Student: The target is flavin reductase from Micromonosporaceae: MAIRNSSAVDHAAVRPDWTCSCGDQRWPCPDARMLLLRTTDPCRLSTRAGDWMREAARDLSDVTPAELFERFLSWTRDCG

The starting design is an antibody Fv: VH: QITLKESGPTLVKPTQTLTLTCTVSGFSLTNYNVHWIRQPPGKALEWLGVIYRSDQKYYNAAFMSRLTITKDNSKNQVVLTMNNMDPVDTATYYCARLSLLSSRRDYWGQGTLVTVSS VL: DIQMTQSPSSLSASVGDRVTITCKASQDIYDSVAWYQQKPGKAPKLLIYDGSKRSTGVPDRFSGSGYGTDFTFTISSLQPEDIATYFCQQQRYVTLTFGQGTKLEIK

Modelled complex:
């Protein structure tokens, strides 16, 4: 799966299991989170993270909505 | 009820190929990953590999050259094949559904002891 | 390639004692460590995940802490049924690795 923050090419999401190309079991891995926070506007990142969370919800049947929020959105900065 | 059960030969000779089958119940292999782990008698657990729900596979580098994991989703079976067995491969072999994403609960088979000797 | 070095390899303690087991990762694994309990002849049972979270149905006396490379597993008040071998496991990478185990006996 393509990641819009291509500057983190070493930390790309691998669908449908959502592992990280760096070998971490969970994308976004901590390194990917830090890279995204450093390189992406907060409002744009929150929007993209919401999209990723919705895509992951289709792929990851064993993960609750609360777990998806913690994984994809909780680490992003609010833009308000 | 979620269960996993390992089956296959309990005795193999050196150089032979081991084939173990993990039969799962209570969940679909299209939704969950299955791992193989072994434990030599009195020793530490050794992770062998995983087959993801997507059919993507990852192996322990130490075993990669002689290890294959496959599955048949419709038969609820995950199969471990390990070539060129040696007495040091004597161990209890487990299949497991590890809940690494949500971590609420693991499910392990009871294990099967495979002895490699002449 | 991540090595998990667990200590001690064995220990003996009395009922009611506080027991501490440590695990050191050869590189940073954040809080992606699990602790397992294994009784003779049985499959491992998950007790702690993500460094400090208890698995479903695990008693409060079991706890974990640590971040990065140094991790601690604690039984706050040892019970007779806690006789087992305990393992740490790193879960940061798809290639999982286990510590060598700690055999716990009661005096």
């Amino acid at each position: 799966m393509a990641i819009r923050n291509s500057s983190a090419v070493d930390h790309a999401a691998v669908r449908p299991d959502w592992t990280c190309s760096c070998g971490d079991q969970r994308w976004p891995c901590p390194d990917a989170r830090m890279l995204l926070l450093r390189t992406t506007d907060p409002c744009r990142l929150s929007t993209r993270a919401g999209d990723w969370m919705r895509e992951a919800a289709r792929d990851l049947s064993d993960v609750t909505p609360a777990e998806l929020f913690e994984r994809f959105l909780s680490w992003t900065r609010d833009c308000g | 009820q979620i269960t996993l059960k390992e089956s296959g030969p309990t005795l193999v000779k050196p150089t032979q190929t081991l084939t173990l089958t993990c039969t799962v119940s209570g969940f679909s292999l299209t939704n969950y990953n299955v791992h193989w782990i072994r434990q030599p008698p009195g020793k530490a657990l050794e992770w062998l590999g995983v087959i993801y729900r997507s059919d993507q596979k990852y192996y322990n580098a130490a075993f990669m050259s002689r290890l294959t994991i496959t599955k048949d989703n419709s038969k609820n079976q995950v199969v471990l094949t390990m070539n060129n067995m040696d007495p040091v491969d004597t161990a209890t072999y487990y299949c497991a559904r590890l809940s690494l994403l949500s971590s609420r609960r693991d499910y392990w088979g009871q294990g099967t002891l495979v002895t490699v000797s002449s | 390639d991540i090595q998990m070095t667990q200590s001690p390899s064995s220990l003996s303690a009395s009922v009611g004692d506080r027991v501490t087991i440590t695990c050191k990762a050869s590189q940073d694994i954040y809080d992606s460590v699990a602790w397992y309990q294994q009784k003779p002849g049985k499959a491992p049972k998950l007790l702690i995940y993500d460094g400090s979270k208890r698995s479903t149905g695990v008693p409060d006396r079991f706890s974990g802490s640590g971040y990065g490379t140094d991790f601690t597993f604690t039984i706050s008040s040892l019970q007779p049924e806690d006789i087992a071998t305990y393992f740490c496991q790193q879960q940061r990478y798809v290639t999982l690795t286990f510590g060598q185990g700690t055999k716990l006996e009661i005096k």

How does it sit?

Tutor: All structures and outcomes here are computed predictions, with nothing measured experimentally. Numbering runs sequentially along each chain, following no antibody scheme, and residues without a chain label are the target's.

The third light-chain loop lies along G23 to Q25, making backbone hydrogen bonds. The second heavy-chain loop covers P16, D17 and T19, while the third reaches Q25, R26, D62 and E67. Light-chain D50 forms a salt bridge with R26, and light-chain K53 with E70.

Student: What happens with heavy-chain N31T and heavy-chain Y52A?

Tutor: The asparagine only grazes S61, while the tyrosine rests against D17 and T19. This candidate ranks about the same, so the start remains the incumbent, our best so far. Threonine still grazes S61, alanine scarcely reaches D17, and hydrogen bonds to D17 and Q25 disappear elsewhere. The contacts don't explain why these losses are tolerated.

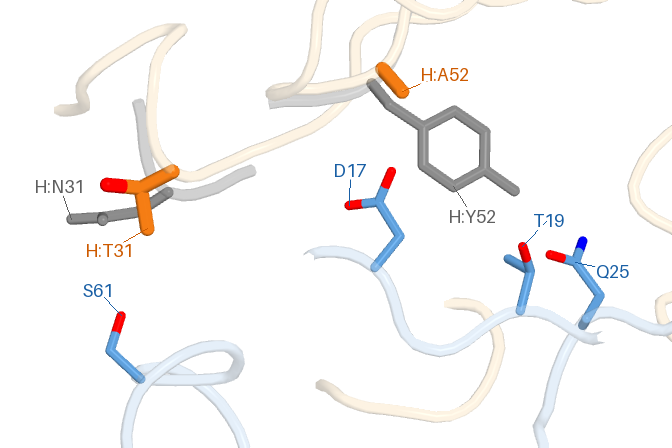
Heavy-chain Y52A and heavy-chain N31T near D17, T19, Q25 and S61, with old side chains gray, new ones orange and target residues blue. Only one of the repeated predictions is pictured each time, with dashes for its possible hydrogen bonds; a bond that most other predictions lack is treated as absent in the text.

Student: And light-chain S32Y?

Tutor: The serine has no lasting contact with the target. The candidate ranks better and becomes the incumbent. Tyrosine leans on P30, so its larger ring probably spans a gap that serine cannot.

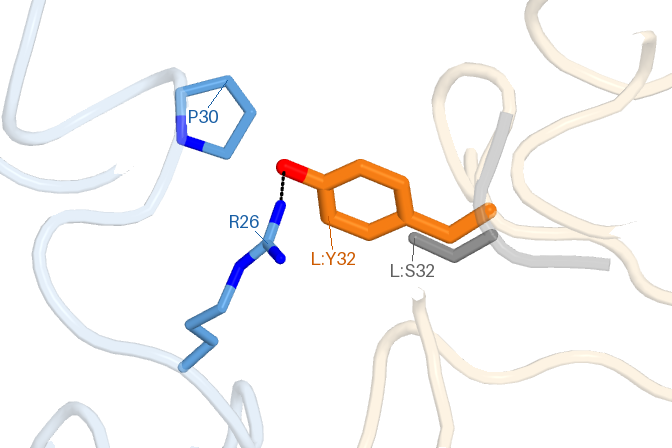
Light-chain S32Y beside R26 and P30.

Student: What about heavy-chain L101S?

Tutor: The leucine lies against Q25 and R26. Serine ranks better and is kept. It only brushes E67, so new contacts hardly explain the gain; perhaps a small polar residue lets the loop settle more comfortably.

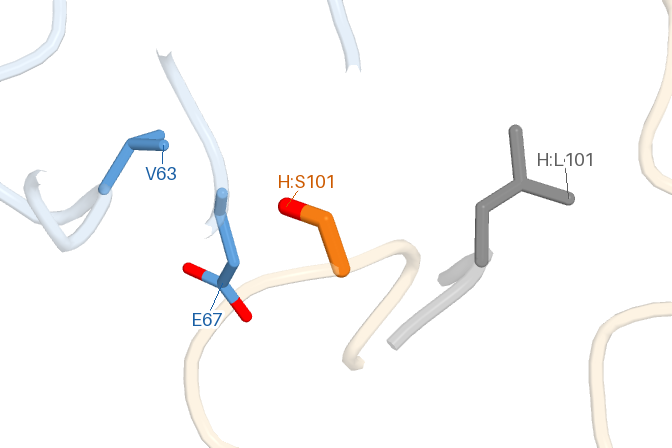
Heavy-chain L101S near V63 and E67, with the old binder laid onto the new pose.

Student: Suppose we combine heavy-chain Y52R and light-chain Q91T?

Tutor: The tyrosine covers D17 and T19, and the glutamine's backbone hydrogen-bonds to Q25. The pair ranks worse and is dropped. Arginine forms a salt bridge with D17 but leaves T19, and threonine hardly meets Q25. Heavy-chain R53 also loses its bridge to D62, and light-chain Y32 leaves P30. These losses may outweigh the new bridge, though neither mutation can be blamed alone.

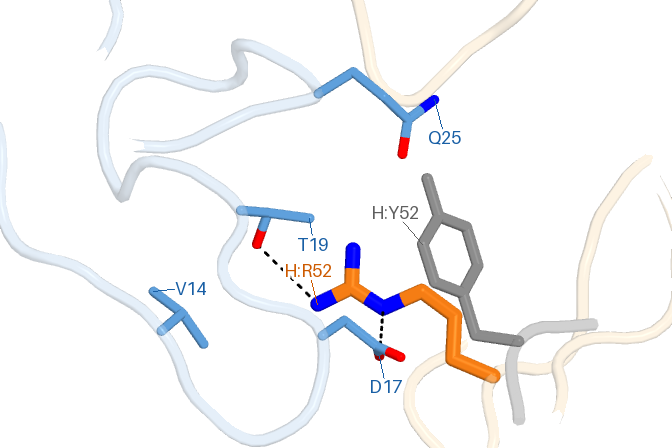
Heavy-chain Y52R among V14, D17, T19 and Q25.

Student: How does heavy-chain Q56L fare?

Tutor: The glutamine sits at the edge of D17. Leucine ranks worse, so glutamine stays. Contact with D17 remains marginal, and although heavy-chain R53 gains a bridge to it, light-chain Y32 slips off P30. A greasy side chain is probably a poor neighbour for that carboxylate.

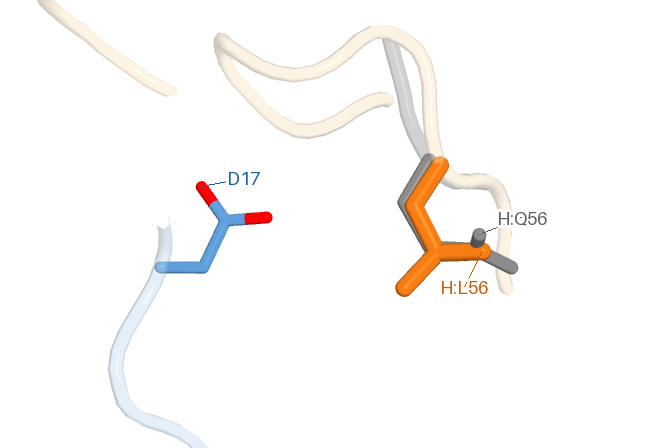
Heavy-chain Q56L next to D17.

Student: And heavy-chain Q56R with light-chain Y93R?

Tutor: That glutamine skims D17; the tyrosine touches G23 and bonds through its backbone to Q25. Together the mutations rank better, and both carry forward. Heavy-chain R56 forms a salt bridge with D17. Light-chain R93 keeps the tyrosine's contacts, bridges to D24 and hydrogen-bonds to the backbone of C22. Matching acidic loop residues with positive charges likely helps, though the credit is joint.

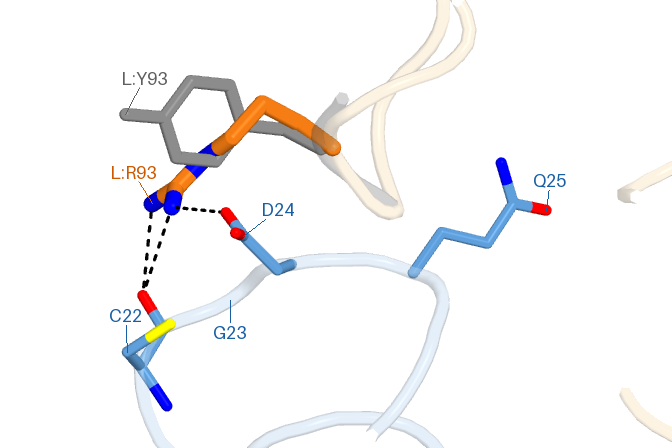
Light-chain Y93R along C22, G23, D24 and Q25.

Student: What comes of heavy-chain L100W plus light-chain Y32E?

Tutor: The leucine rests on Q25, and the tyrosine now lies against R26. This candidate ranks worse and is set aside. Tryptophan presses on R26, while glutamate forms a salt bridge with it. Crowding or the loss of the tyrosine ring might cost more than the charge pair returns.

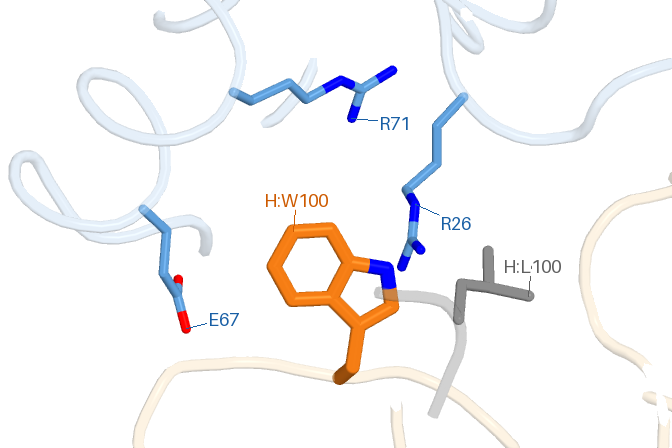
Heavy-chain L100W near R26, E67 and R71, with the old binder overlaid on the new pose.

Student: What does heavy-chain Y52F do?

Tutor: Besides covering D17 and T19, the tyrosine now hydrogen-bonds to Q25. The ranking is essentially unchanged, and the incumbent stays. Phenylalanine keeps the ring contacts without that bond, and light-chain Q91 loses its own bond to Q25. The hydroxyl seems dispensable, perhaps offset by new contacts with V14 and D62 elsewhere.

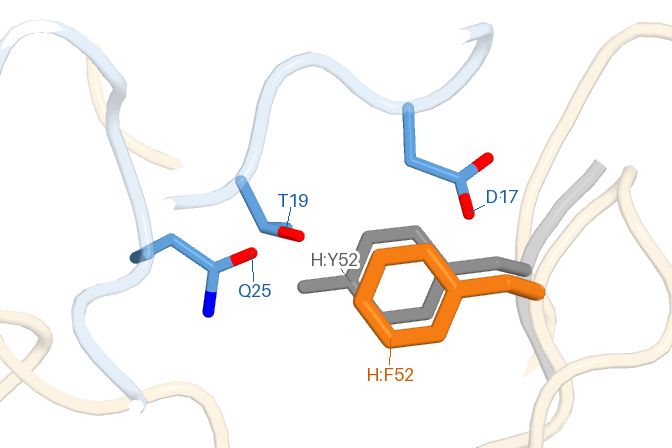
Heavy-chain Y52F beside D17, T19 and Q25.

Student: How about light-chain Q91T with light-chain V94I?

Tutor: The glutamine's backbone bonds to Q25. The valine touches T19, G23 and Q25, with a backbone-to-backbone hydrogen bond to G23. This pair ranks better and gives the new incumbent. Threonine only grazes Q25, while isoleucine retains the T19 and G23 contacts, bond included. Heavy-chain R56 gains V14 and the backbone of R15, and heavy-chain R104 settles against D62, so the benefit may come from a shift across the interface.

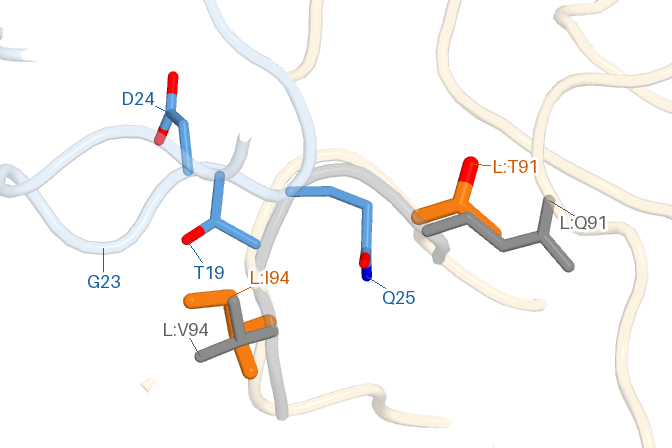
Light-chain V94I and light-chain Q91T near T19, G23, D24 and Q25.

Student: And heavy-chain S101K?

Tutor: The serine now nestles against R26 and hydrogen-bonds to it. Lysine ranks worse and is discarded. It touches R26 without the bond and brings its positive charge near R71, while heavy-chain S103 loses a hydrogen bond to E67. Repulsion is a plausible cause, and bulk would also fit the earlier result with leucine.

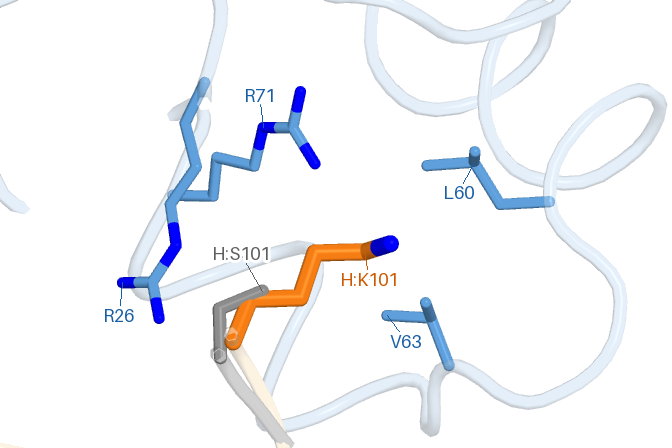
Heavy-chain S101K among R26, L60, V63 and R71.

Student: What happens with heavy-chain S103G?

Tutor: This serine bonds to E67 through both backbone and side chain. Glycine ranks about level, leaving the incumbent in place. It makes no persistent contact, and heavy-chain S101 loses its bond to R26. Why that costs so little is unclear from the contacts.

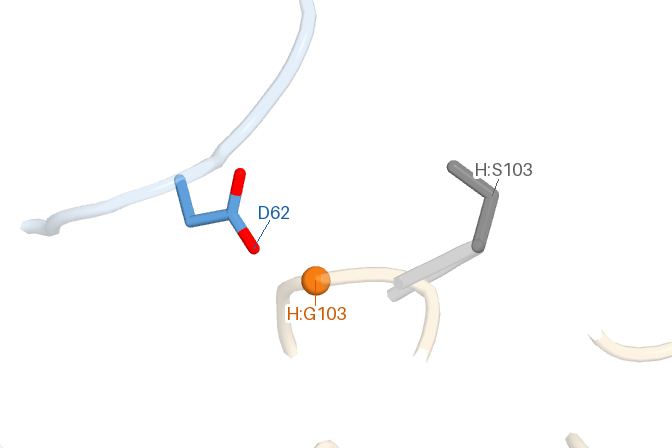
Heavy-chain S103G near D62, with the old binder superimposed on the new pose.

Student: What about heavy-chain Y58F together with light-chain R93I?

Tutor: The tyrosine just reaches T19, while the arginine engages C22 through Q25, including the D24 salt bridge. The candidate ranks worse, and neither mutation is kept. Phenylalanine has no stable contact, and isoleucine merely skims G23 to Q25. Elsewhere, heavy-chain R56 trades its R15 bond for T19, and heavy-chain R104 loses its D62 bridge. Removing the light-chain arginine is the likelier cause, though it isn't isolated.

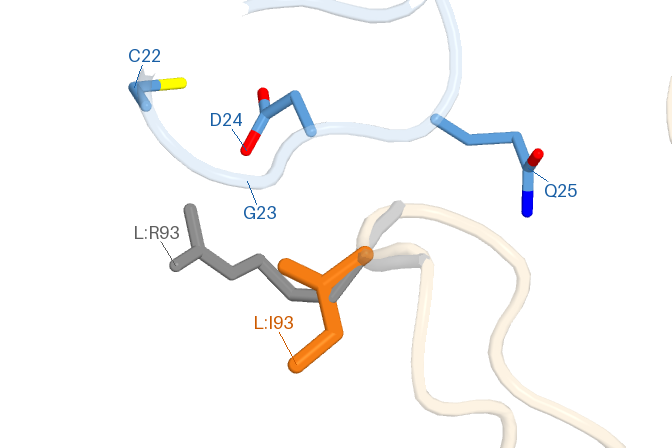
Light-chain R93I along C22, G23, D24 and Q25.

Student: And heavy-chain Y52F with light-chain I94V?

Tutor: The tyrosine meets D17, T19 and Q25; the isoleucine meets T19 and G23. The result is roughly a tie, so the incumbent holds. Phenylalanine gives up the Q25 bond, while valine preserves isoleucine's contacts. Either branched residue seems to serve, which suggests light-chain Q91T mattered in the earlier gain.

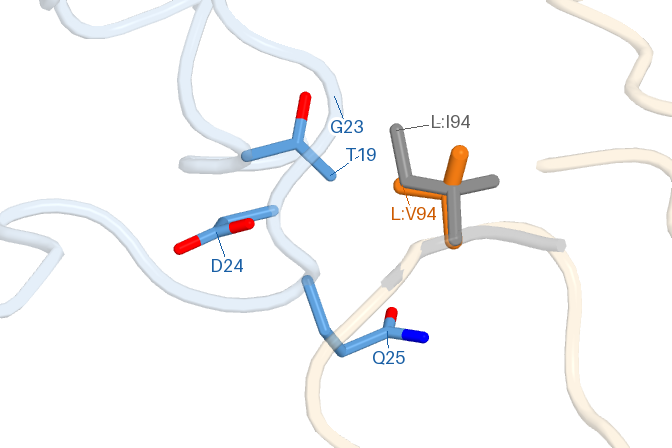
Light-chain I94V beside T19, G23, D24 and Q25.

Student: How does heavy-chain R104A compare?

Tutor: The arginine lies against D62 and forms a salt bridge with it. Alanine ranks much the same and is not adopted. It still touches D62, and light-chain I94 picks up D24. That bridge apparently adds little, as is common where water competes for the charges.

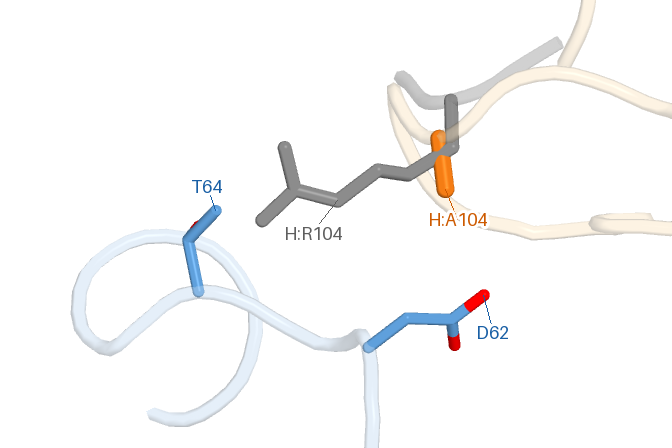
Heavy-chain R104A near D62 and T64.

Student: Suppose heavy-chain L100W comes with light-chain D50Q?

Tutor: The leucine touches Q25, and the aspartate bridges to R26. The ranking hardly moves, and the incumbent remains. Tryptophan rests on Q25, while glutamine hydrogen-bonds to E70 instead. Other bonds to R15, Q25 and R26 vanish as new ones form with D62 and E67, so gains and losses may cancel.

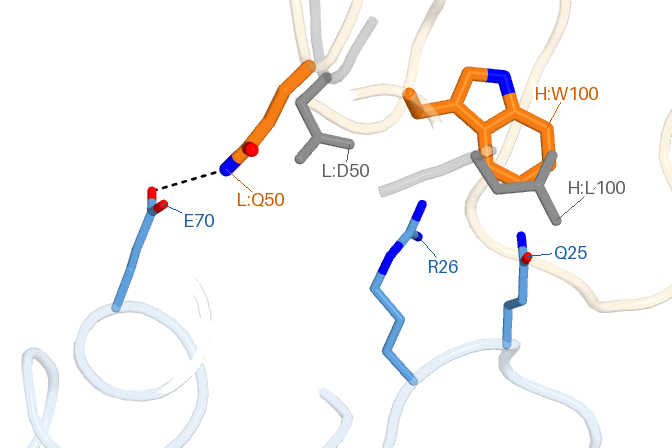
Heavy-chain L100W and light-chain D50Q around Q25, R26 and E70.

Student: What does light-chain I94L do?

Tutor: The isoleucine fits against T19 and G23, pairing backbones with the latter. Leucine ranks worse, so isoleucine stays. The new residue touches Q25 instead and loses the backbone bond, while heavy-chain R104 loses its D62 bridge. Valine and isoleucine both branch at the beta carbon, which may hold the backbone in the extended shape that meets G23.

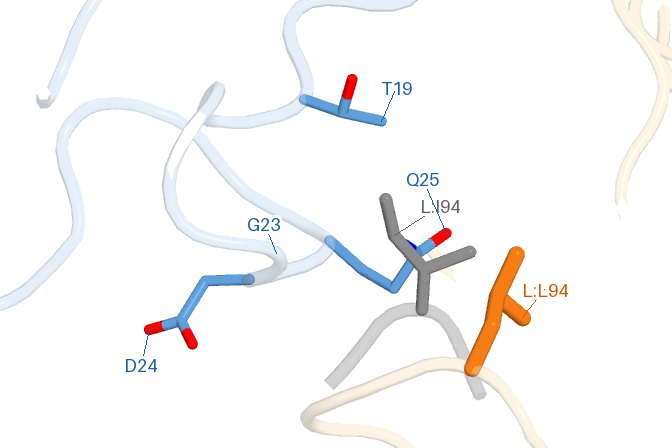
Light-chain I94L beside T19, G23, D24 and Q25.

Student: Which design is best overall?

Tutor: The incumbent, with heavy-chain mutations Q56R and L101S and light-chain mutations S32Y, Q91T, Y93R and V94I. It ranks far better than the start, and its interface is predicted with confidence.

Its sequence is: VH: QITLKESGPTLVKPTQTLTLTCTVSGFSLTNYNVHWIRQPPGKALEWLGVIYRSDRKYYNAAFMSRLTITKDNSKNQVVLTMNNMDPVDTATYYCARLSLSSSRRDYWGQGTLVTVSS VL: DIQMTQSPSSLSASVGDRVTITCKASQDIYDYVAWYQQKPGKAPKLLIYDGSKRSTGVPDRFSGSGYGTDFTFTISSLQPEDIATYFCQQTRRITLTFGQGTKLEIK

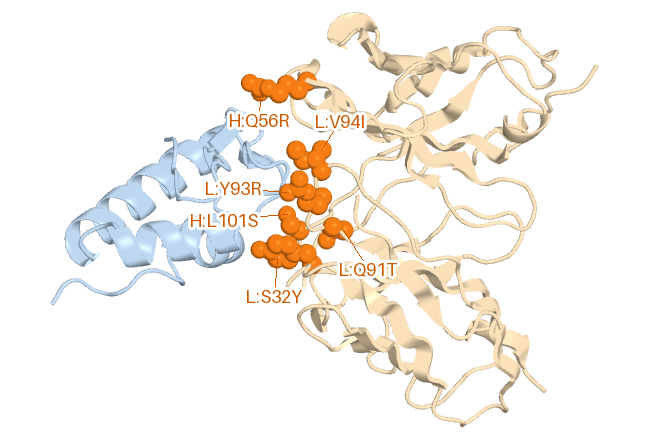
The whole final complex, with the target pale blue, the binder pale orange and side chains that differ from the start as orange spheres.

Student: So what does this target want from a binder?

Tutor: The predictions favor positive charges facing its acidic loop residues: arginines at heavy-chain 56 for D17 and light-chain 93 for D24, which help as a pair. They favor backbone pairing along G23 to Q25, with isoleucine or valine at light-chain 94 and probably threonine at light-chain 91. Around R26, they prefer tyrosine at light-chain 32 and a small polar residue at heavy-chain 101. The hydroxyl of heavy-chain Y52 and the side chains at heavy-chain 103 and 104 seem to matter less.

They disfavor leucine at heavy-chain 56 or light-chain 94, and leucine or lysine at heavy-chain 101. A new salt bridge alone is no promise of better predicted binding, especially when existing contacts are lost to make it.